Biochemist: The target is small ubiquitin-related modifier (SUMO): MADDQKPDAGDAGSEYIKLKVVGQDSNEIHFRVKMTTQMGKLKKSYSERVGVPVTSLRFLFDGRRINDDETPKQLEMENDDVIEVYQEQTGGN

The starting antibody Fv is: VH: EVTLKESGPALVKPTQTLTLTCTFSGFSLSAAGMILGWIRQPPGKALEWLANIDRKDRKYYNPSLKNRLTISKDTSKNQVVLTMTNMDPVDTATYYCARRALPPSYVWGQGTMVTVSS VL: DIQMTQSPSSLSASVGDRVTITCLASEDINGILAWYQQKPGKAPKLLIYAAYNLASGVPSRFSGSGSGTDYTLTISSLQPEDFATYYCQQFFTGLWTFGGGTKVEIK

The predicted pose of the binder on its target:
């Protein structure tokens, strides 16, 4: 489960990183996640906070789509890394 | 405030190696989301992407030119360097560097014309 | 690798016309596409990012639409300064693949 609370461990820098999730309006929401957290959880948490279905959003790291089963460790993410979020375009609007 | 400037030879002979340097200011390649790339445009023709490099030193190359291209960066000098081997007259073009940032924005250099001829 | 097919390659139009330019990607790029305007002797200028977002300072007569593999740039009422070459560019896979361009000329 991704959240923006402090990590539970006494050495916060060893297991948790802060990720900055930036929407199209330049507003950002920060999450603290374990290096082993599946990114699908971050996606869900973000979508709930901004009030849109997760399936209506695209999440990119360094220009590449983030898959739900990927982790910060696999993506080689570091503290203060940025995730871009875009809304899916619909045919009607 | 953000600037990119391409530098390198204006004239290159066939078979020689071209080395181009993009010198930039106003941003850091170490920042998350920053990507710097090279694009060329032969006179009167379409834009053709060559290569890009990100903060984690991940490199991508145009597949049709992959064996001829090398991209590298020197963050201490604010430079990204492109090397292209075995130049040919068909490689005559304006060469641009460009930077992509977040939220998505692209800043291009002015370009440098490289002519390949005897 | 993703191929970008842009059409038409050129068109002639009059001031005030609605102009539509299309890009087809060889596979789904999820709206991770930009549109550029280029005038002779100058570097390209970003118009649209993420398929439909206007870049700063771009007039509202420009709009982007599409999804999946099919994307469109529309100029709702062509102005004299809009005569230029337009390019689409995808960056979904980390590659910056450009379309072949569309030259918009005065009729």
């Amino acid at each position: 489960m991704a959240d923006d609370q402090k990590p539970d461990a006494g050495d916060a820098g060893s297991e948790y990183i802060k990720l900055k999730v930036v929407g199209q309006d330049s507003n950002e929401i920060h999450f603290r996640v374990k290096m082993t957290t599946q990114m699908g959880k971050l996606k869900k948490s973000y979508s709930e906070r901004v009030g849109v279905p997760v399936t209506s959003l695209r999440f990119l790291f360094d220009g590449r789509r983030i898959n739900d089963d990927e982790t910060p460790k696999q993506l080689e993410m570091e503290n203060d890394d940025v995730i871009e979020v875009y809304q899916e375009q619909t045919g009607g609007n | 405030e953000v600037t990119l400037k391409e530098s390198g030879p204006a004239l290159v002979k066939p078979t020689q190696t071209l080395t181009l340097t993009c010198t930039f200011s106003g941003f850091s390649l170490s920042a998350a989301g920053m990507i710097l790339g090279w694009i060329r445009q032969p006179p009167g023709k379409a834009l053709e992407w060559l290569a890009n490099i990100d903060r984690k030193d991940r490199k991508y190359y145009n597949p049709s030119l992959k064996n001829r291209l090398t991209i590298s960066k020197d963050t201490s000098k604010n430079q990204v360097v492109l090397t292209m081997t075995n130049m040919d007259p068909v490689d005559t073009a304006t060469y641009y560097c460009a930077r992509r940032a977040l939220p998505p924005s692209y800043v291009w250099g002015q370009g440098t014309m490289v002519t390949v001829s005897s | 690798d993703i191929q970008m097919t842009q059409s038409p390659s050129s068109l002639s139009a009059s001031v005030g016309d609605r102009v539509t330019i299309t890009c087809l990607a060889s596979e789904d790029i999820n709206g991770i596409l930009a549109w550029y305007q280029q005038k002779p002797g100058k570097a390209p200028k970003l118009l649209i990012y993420a398929a439909y977002n206007l870049a700063s300072g771009v007039p509202s007569r420009f709009s982007g639409s599409g999804s999946g593999t099919d994307y469109t740039l529309t100029i709702s009422s062509l102005q004299p300064e809009d005569f230029a070459t337009y390019y689409c560019q995808q960056f979904f896979t980390g590659l910056w693949t450009f379309g072949g361009g569309t030259k918009v000329e005065i009729k």

Where do they meet?

Structural biologist: Across the target's strands and adjoining loops. VH faces an acidic patch formed by target Asp62, Glu78, Asp81 and Glu84, while VL faces target Arg58, Leu60, Arg65 and Tyr86. Numbering is sequential along each chain, and binder residues carry a VH or VL label. Every structure and outcome here is a model's prediction, plausible but unverified by experiment.

Biochemist: In the first round, which way does VL A51V move binding?

Structural biologist: Predicted binding deteriorates. VL Ala51, in CDR-L2, only grazes target Gln89, and valine leaves the complex without a reliable pose. That faint contact doesn't explain the loss. The starting design remains the parent, the best so far.

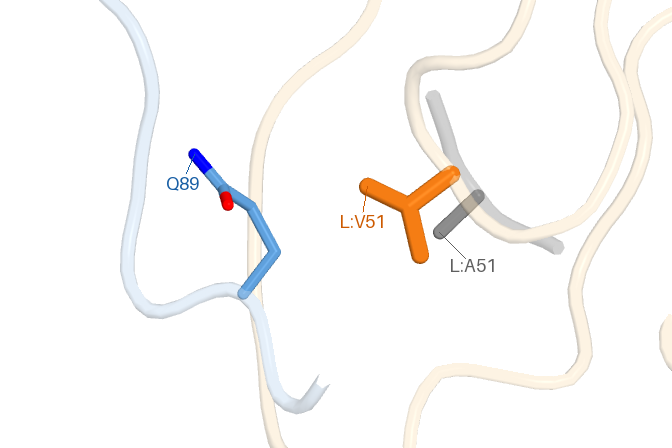
VL A51V beside target Gln89, with the old side chain gray, the new one orange and the target blue. In every panel, a dashed line is a polar contact in that particular model; the description keeps to bonds found in a majority of the models.

Biochemist: Gain, loss or no change from VH R100N/P103S with VL G31Q?

Structural biologist: A large predicted loss. In the parent's CDR-H3, VH Arg100 forms a salt bridge with target Glu84 and VH Pro103 brushes target Ser26. In CDR-L1, the backbone of VL Gly31 hydrogen-bonds to target Arg58. The variant cannot be placed with confidence. Losing the charge pair could matter, but this round cannot separate the three substitutions.

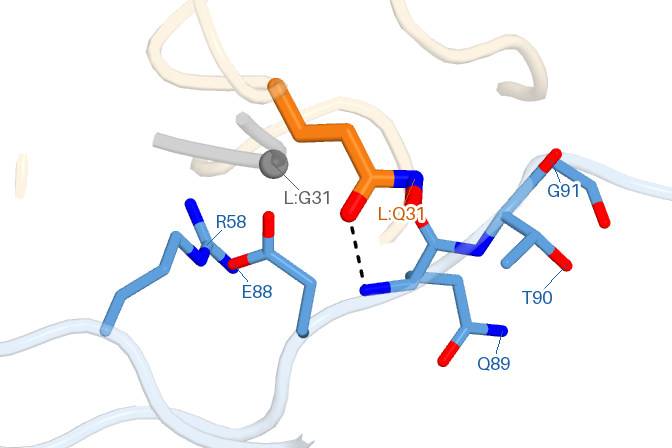
VL G31Q with target Arg58, Glu88, Gln89 and Thr90.

Biochemist: Does VL N30R improve on the parent?

Structural biologist: Yes, predicted binding improves greatly, and this becomes the parent. VL Asn30, in CDR-L1, contacts target Arg58 and Arg65. Arginine gives up the latter but keeps the backbone hydrogen bond to target Arg58, adding a bond to the backbone of target Thr55 and a salt bridge with target Glu88. Elsewhere, VH Arg58 pairs with target Glu76, and VL Tyr52 gains contacts with target Glu88 and Gln89. The benefit could come from these additions or from removing asparagine.

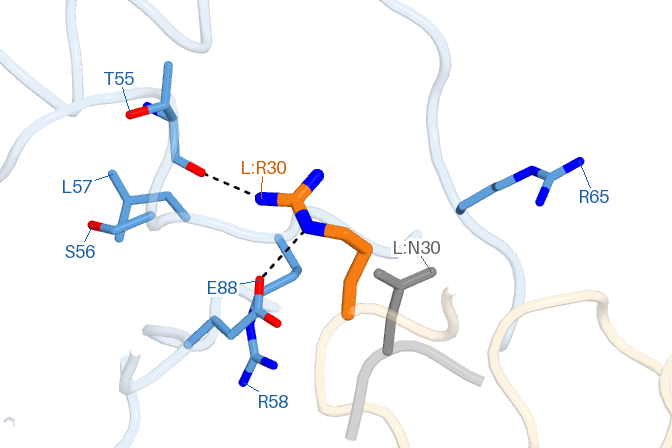
VL N30R with target Thr55, Arg58, Arg65 and Glu88.

Biochemist: Is VH R55S a gain or a loss?

Structural biologist: A large loss, by prediction. VH Arg55, in CDR-H2, bridges target Asp62 and Asp81, whereas the short, neutral serine finds no lasting contact. The pose shifts, and VH Arg58 trades target Asp62 for Asp81. I infer that a long, positive side chain here holds the loop in register with the acidic patch.

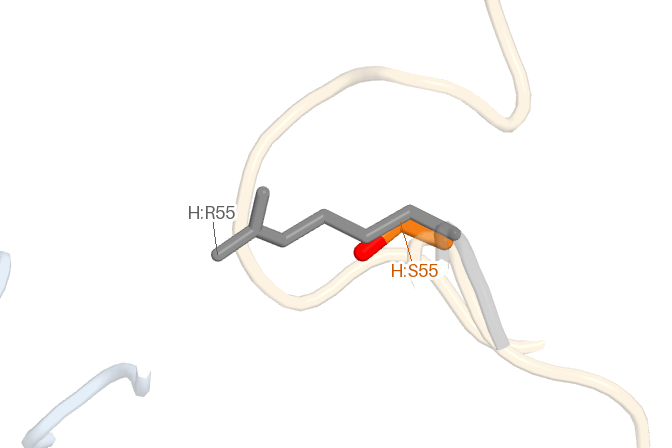
VH R55S, with the parent laid onto the variant's pose.

Biochemist: What direction does binding take with VL I32L?

Structural biologist: No real change is predicted. VL Ile32, in CDR-L1, rests against target Arg58, Leu60 and Tyr86. Leucine only skims target Arg58, Leu60 and Arg65, and nearby backbone hydrogen bonds are lost. The exact hydrophobic shape seems negotiable, though the parent keeps isoleucine.

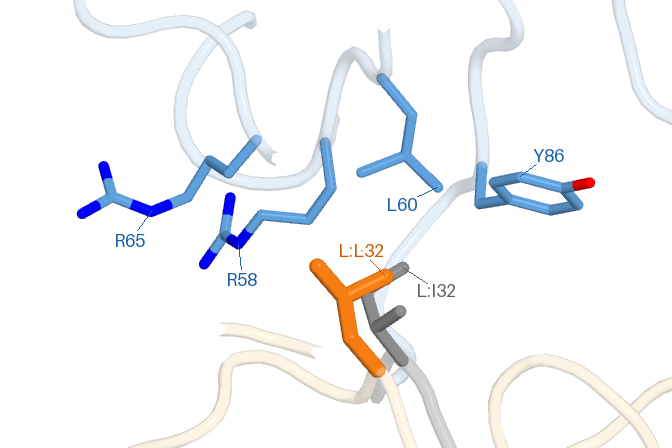
VL I32L with target Arg58, Leu60, Arg65 and Tyr86.

Biochemist: Gain, loss or no change from VH K56Y?

Structural biologist: A large computed loss. VH Lys56, in CDR-H2, hydrogen-bonds to the backbone of target Glu76 and pairs with target Glu78. With tyrosine, no dependable pose emerges. A rigid, neutral ring probably cannot replace a flexible amine among those oxygens.

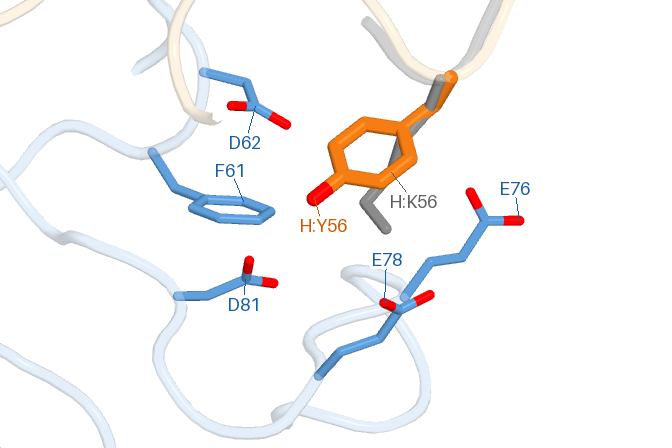
VH K56Y laid onto the parent's pose, with target Phe61, Glu76, Glu78 and Asp81.

Biochemist: Does VH D54N bind better than the parent?

Structural biologist: No, predicted binding is on a par. VH Asp54, in CDR-H2, sits near the like charge of target Asp62. Asparagine removes that repulsion, but VH Arg58 loses its salt bridge to the same residue. The effects may cancel, and aspartate stays.

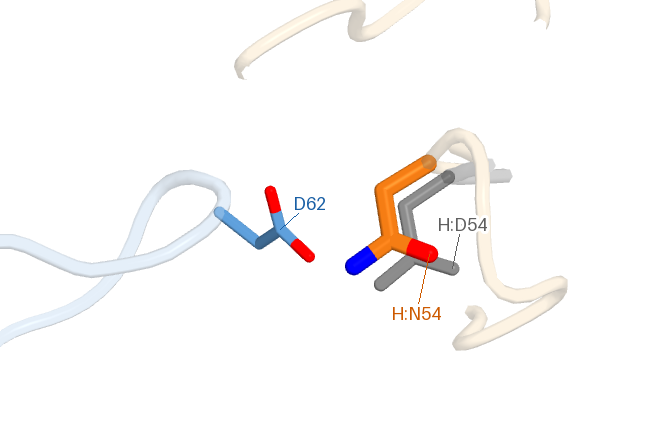
VH D54N beside target Asp62.

Biochemist: Would you call VL G31I a gain or a loss?

Structural biologist: A wash, in the model. VL Gly31 now hardly meets the target, while isoleucine lies against target Arg58, Tyr86 and Glu88. However, VH Pro104 leaves target Tyr86 and VL Arg30 loses its bond to target Thr55. The added bulk apparently just exchanges contacts, and is not kept.

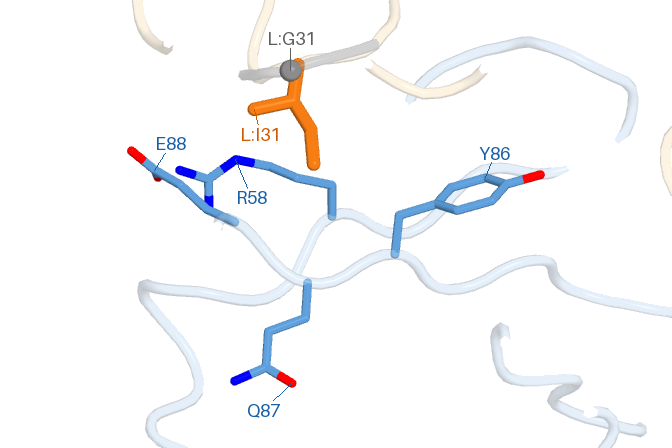
VL G31I with target Arg58, Tyr86, Gln87 and Glu88.

Biochemist: Which way does VL F92L take binding?

Structural biologist: Neither way, by prediction, so the parent stands. VL Phe92, in CDR-L3, leans on target Arg65, and their backbones share a hydrogen bond. Leucine preserves both interactions, suggesting that neither requires an aromatic ring.

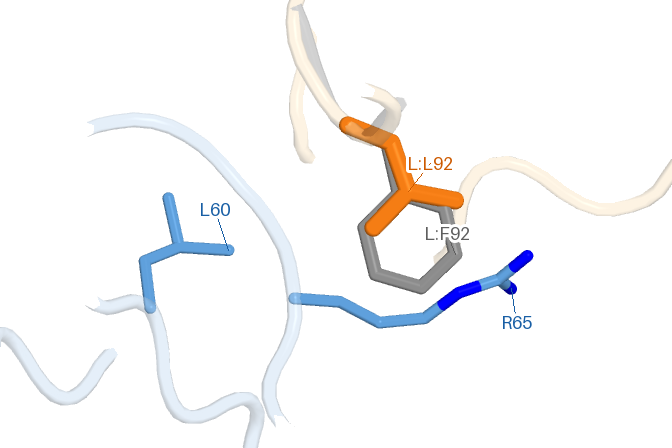
VL F92L with target Leu60 and Arg65.

Biochemist: Gain, loss or no change from VH I35T?

Structural biologist: A large predicted loss. VH Ile35, in CDR-H1, makes only glancing contact with target Asp62 and Gly63, yet the variant has no trustworthy pose. Those contacts don't account for it. Perhaps the smaller, polar threonine supports the binder's own loops less well.

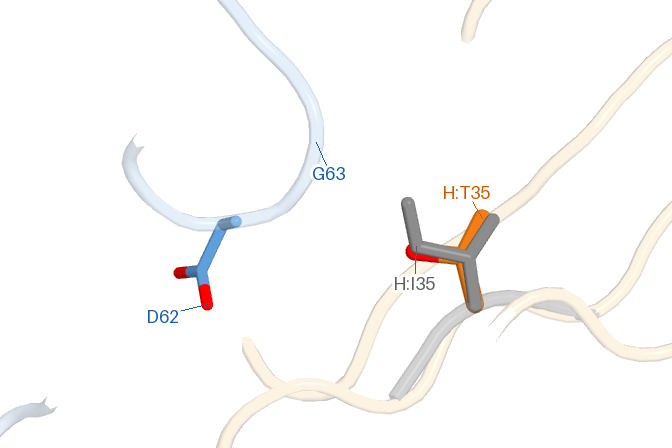
VH I35T laid onto the parent's pose, with target Asp62 and Gly63.

Biochemist: Does VH K56V with VL I32L/Y52R improve binding?

Structural biologist: No, predicted binding declines sharply, and the pose is uncertain. Valine cannot make the salt bridge from VH Lys56 to target Glu78. Arginine replaces VL Tyr52, which in CDR-L2 lies against target Glu88 and Gln89. VL I32L is neutral alone, and the earlier VH K56Y result makes the missing lysine a suspect, though it isn't isolated here.

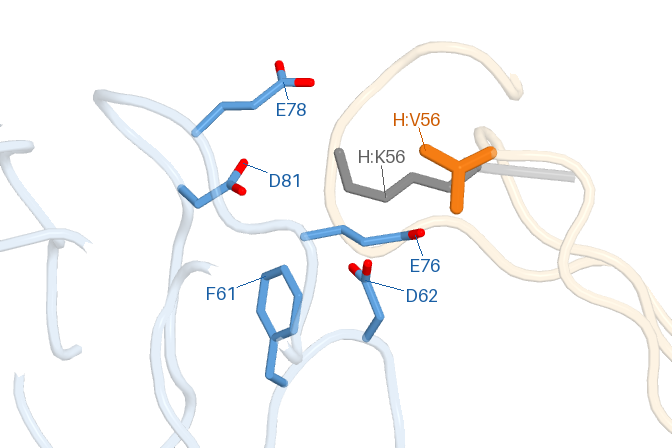
VH K56V laid onto the parent's pose, with target Phe61, Glu76, Glu78 and Asp81.

Biochemist: Is VL R30Q a gain or a loss?

Structural biologist: Seemingly neither, as modelled, so arginine stays. Glutamine holds target Arg58 through packing and hydrogen bonds but lacks the links to target Thr55 and Glu88. That suggests the salt bridge is dispensable and cannot alone explain arginine's advantage over asparagine.

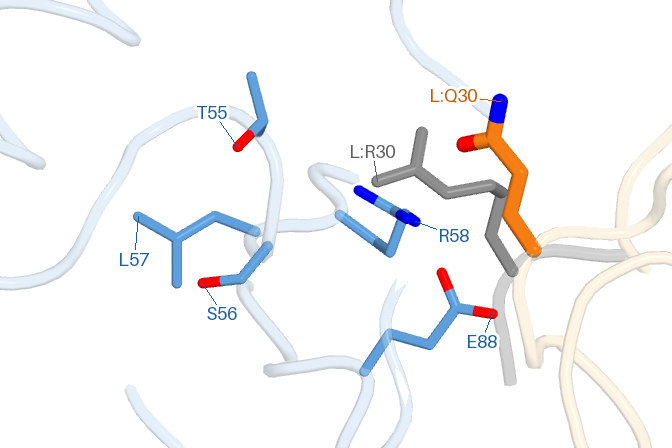
VL R30Q with target Thr55, Arg58 and Glu88.

Biochemist: How does binding change with VH P104F?

Structural biologist: It is expected to deteriorate. VH Pro104, in CDR-H3, sits against target Tyr86. Phenylalanine keeps that contact and also reaches target Gly23, Gln24 and Glu84. The wider contact may fail to repay the loss of proline's rigidity, or the ring may crowd a polar surface.

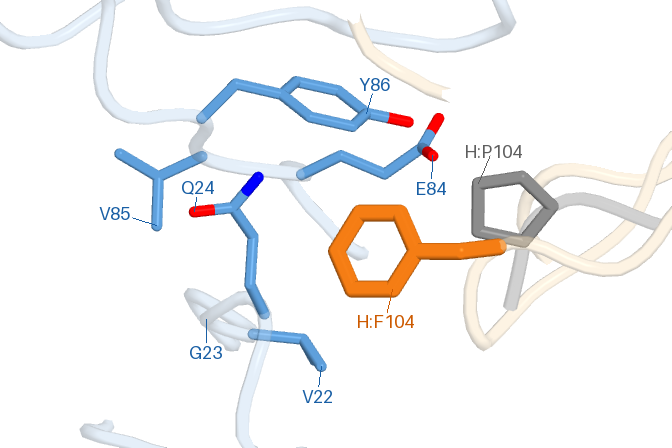
VH P104F with target Gly23, Gln24, Glu84 and Tyr86.

Biochemist: Gain, loss or no change from VL A50I/Y52K/F92W?

Structural biologist: A predicted gain, and all three enter the parent. In CDR-L2, VL Ile50 meets target Tyr86 as alanine does, while VL Lys52 retains only the packing against target Gln89. VL Trp92 keeps both interactions with target Arg65 and spreads onto target Arg58 and Leu60, as VL Phe91 loses touch with that leucine. Larger hydrophobic groups may cover this strand surface better, but no single substitution can take the credit.

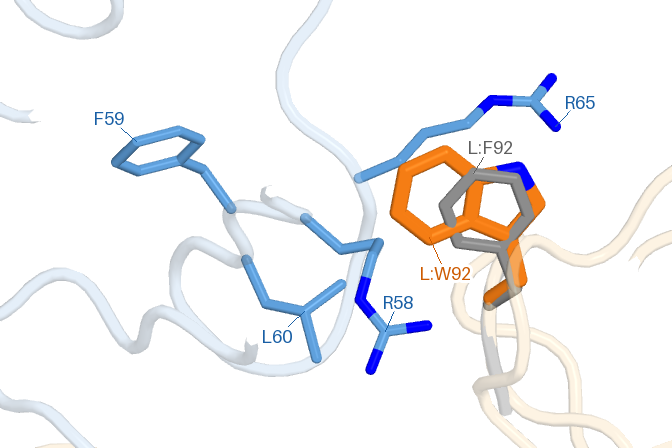
VL F92W with target Arg58, Phe59, Leu60 and Arg65.

Biochemist: Does VH R100Q improve on that parent?

Structural biologist: No, computed binding declines steeply. The salt bridge from VH Arg100 to target Glu84 disappears, and glutamine finds no stable partner. VH Ala32 also leaves target Val82, and VH Lys56 loses a salt bridge with target Asp81. Polarity alone seems insufficient, as this position probably needs charge and reach.

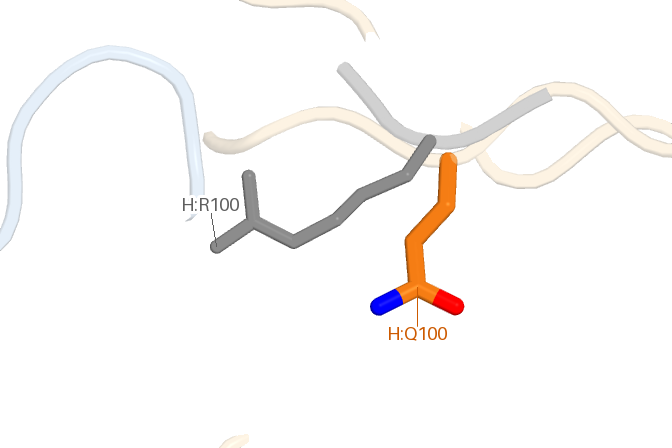
VH R100Q, with the parent laid onto the variant's pose.

Biochemist: In your view, is VL R30G a gain or a loss?

Structural biologist: A gain, in the model, and it is carried forward. Glycine surrenders arginine's bonds and only brushes target Arg58 and Glu88. Its neighbours take over, with VL Glu27 pairing with target Arg65 and VL Asp28 with target Arg58. VH Ile35 also settles against target Gly63. Glycine may free CDR-L1 to present its acids to the target's arginines.

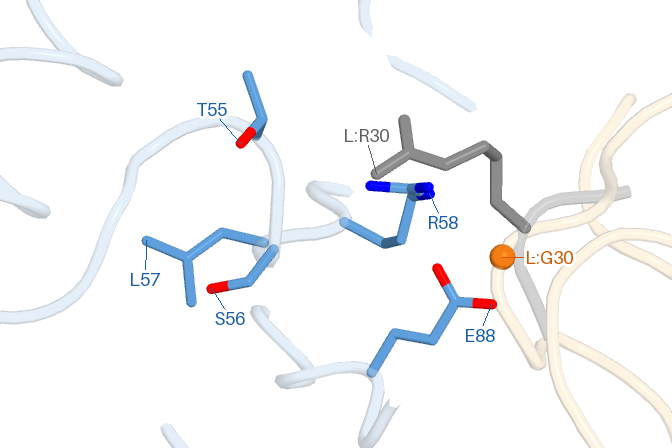
VL R30G with target Thr55, Arg58 and Glu88.

Biochemist: Which direction does VL K52Y take?

Structural biologist: Predicted binding stays about level, so lysine remains. VL Lys52 now scarcely reaches target Gln89. Tyrosine rests against it and hydrogen-bonds to target Gln24 and the backbone of target Gln87, while framework VL Ser67 loses contact with target Thr90. This neutral reversal suggests that the earlier triple owes its gain to VL Ile50, VL Trp92 or both.

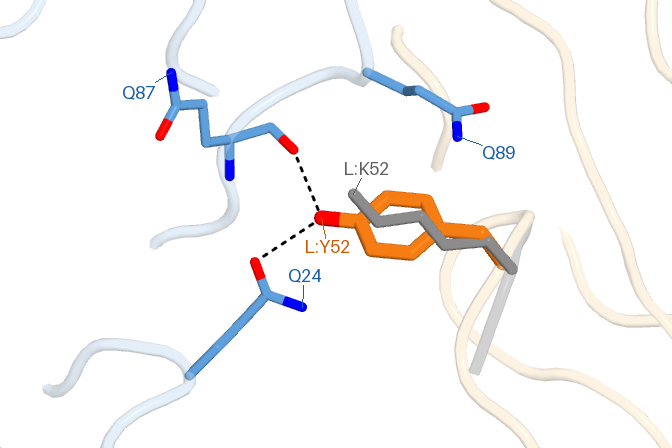
VL K52Y with target Gln24, Gln87 and Gln89.

Biochemist: Which design ranks highest overall?

Structural biologist: The one with VL N30G/A50I/Y52K/F92W and an unchanged VH. Its predicted binding is far better than the start's, and its interface is modelled with confidence. Its sequence is: VH: EVTLKESGPALVKPTQTLTLTCTFSGFSLSAAGMILGWIRQPPGKALEWLANIDRKDRKYYNPSLKNRLTISKDTSKNQVVLTMTNMDPVDTATYYCARRALPPSYVWGQGTMVTVSS VL: DIQMTQSPSSLSASVGDRVTITCLASEDIGGILAWYQQKPGKAPKLLIYIAKNLASGVPSRFSGSGSGTDYTLTISSLQPEDFATYYCQQFWTGLWTFGGGTKVEIK

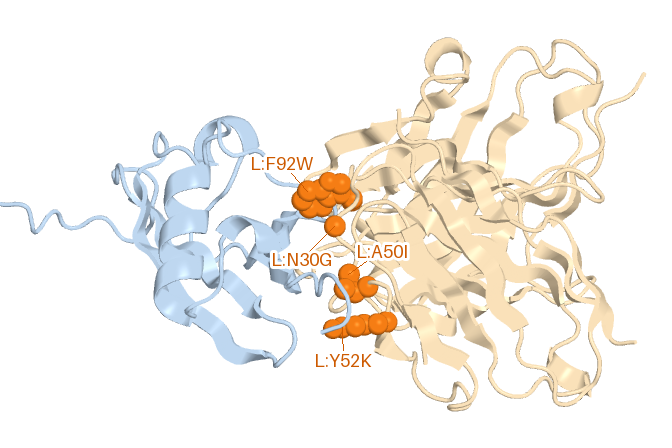
The final complex, with the target pale blue, the binder pale orange and side chains that differ from the start as orange spheres.

Biochemist: So what does this target want from a binder?

Structural biologist: The predictions favor long, positive side chains facing its acidic patch: VH Arg55 at target Asp62 and Asp81, VH Lys56 at target Glu78 and Asp81, and VH Arg100 at target Glu84. Over target Arg58, Leu60, Arg65 and Tyr86, they favor hydrophobic cover, with VL Ile50 and VL Trp92 supported only in combination. Glycine does best at VL position 30, where neighbouring acids can meet the target's arginines. VL positions 31, 32 and 52 tolerate some variation.

The predictions argue against neutralizing those three VH charges, and against threonine at VH 35, phenylalanine at VH 104 or valine at VL 51. Extra contacts alone are a poor guide, so judge each substitution by what its neighbours gain or lose too.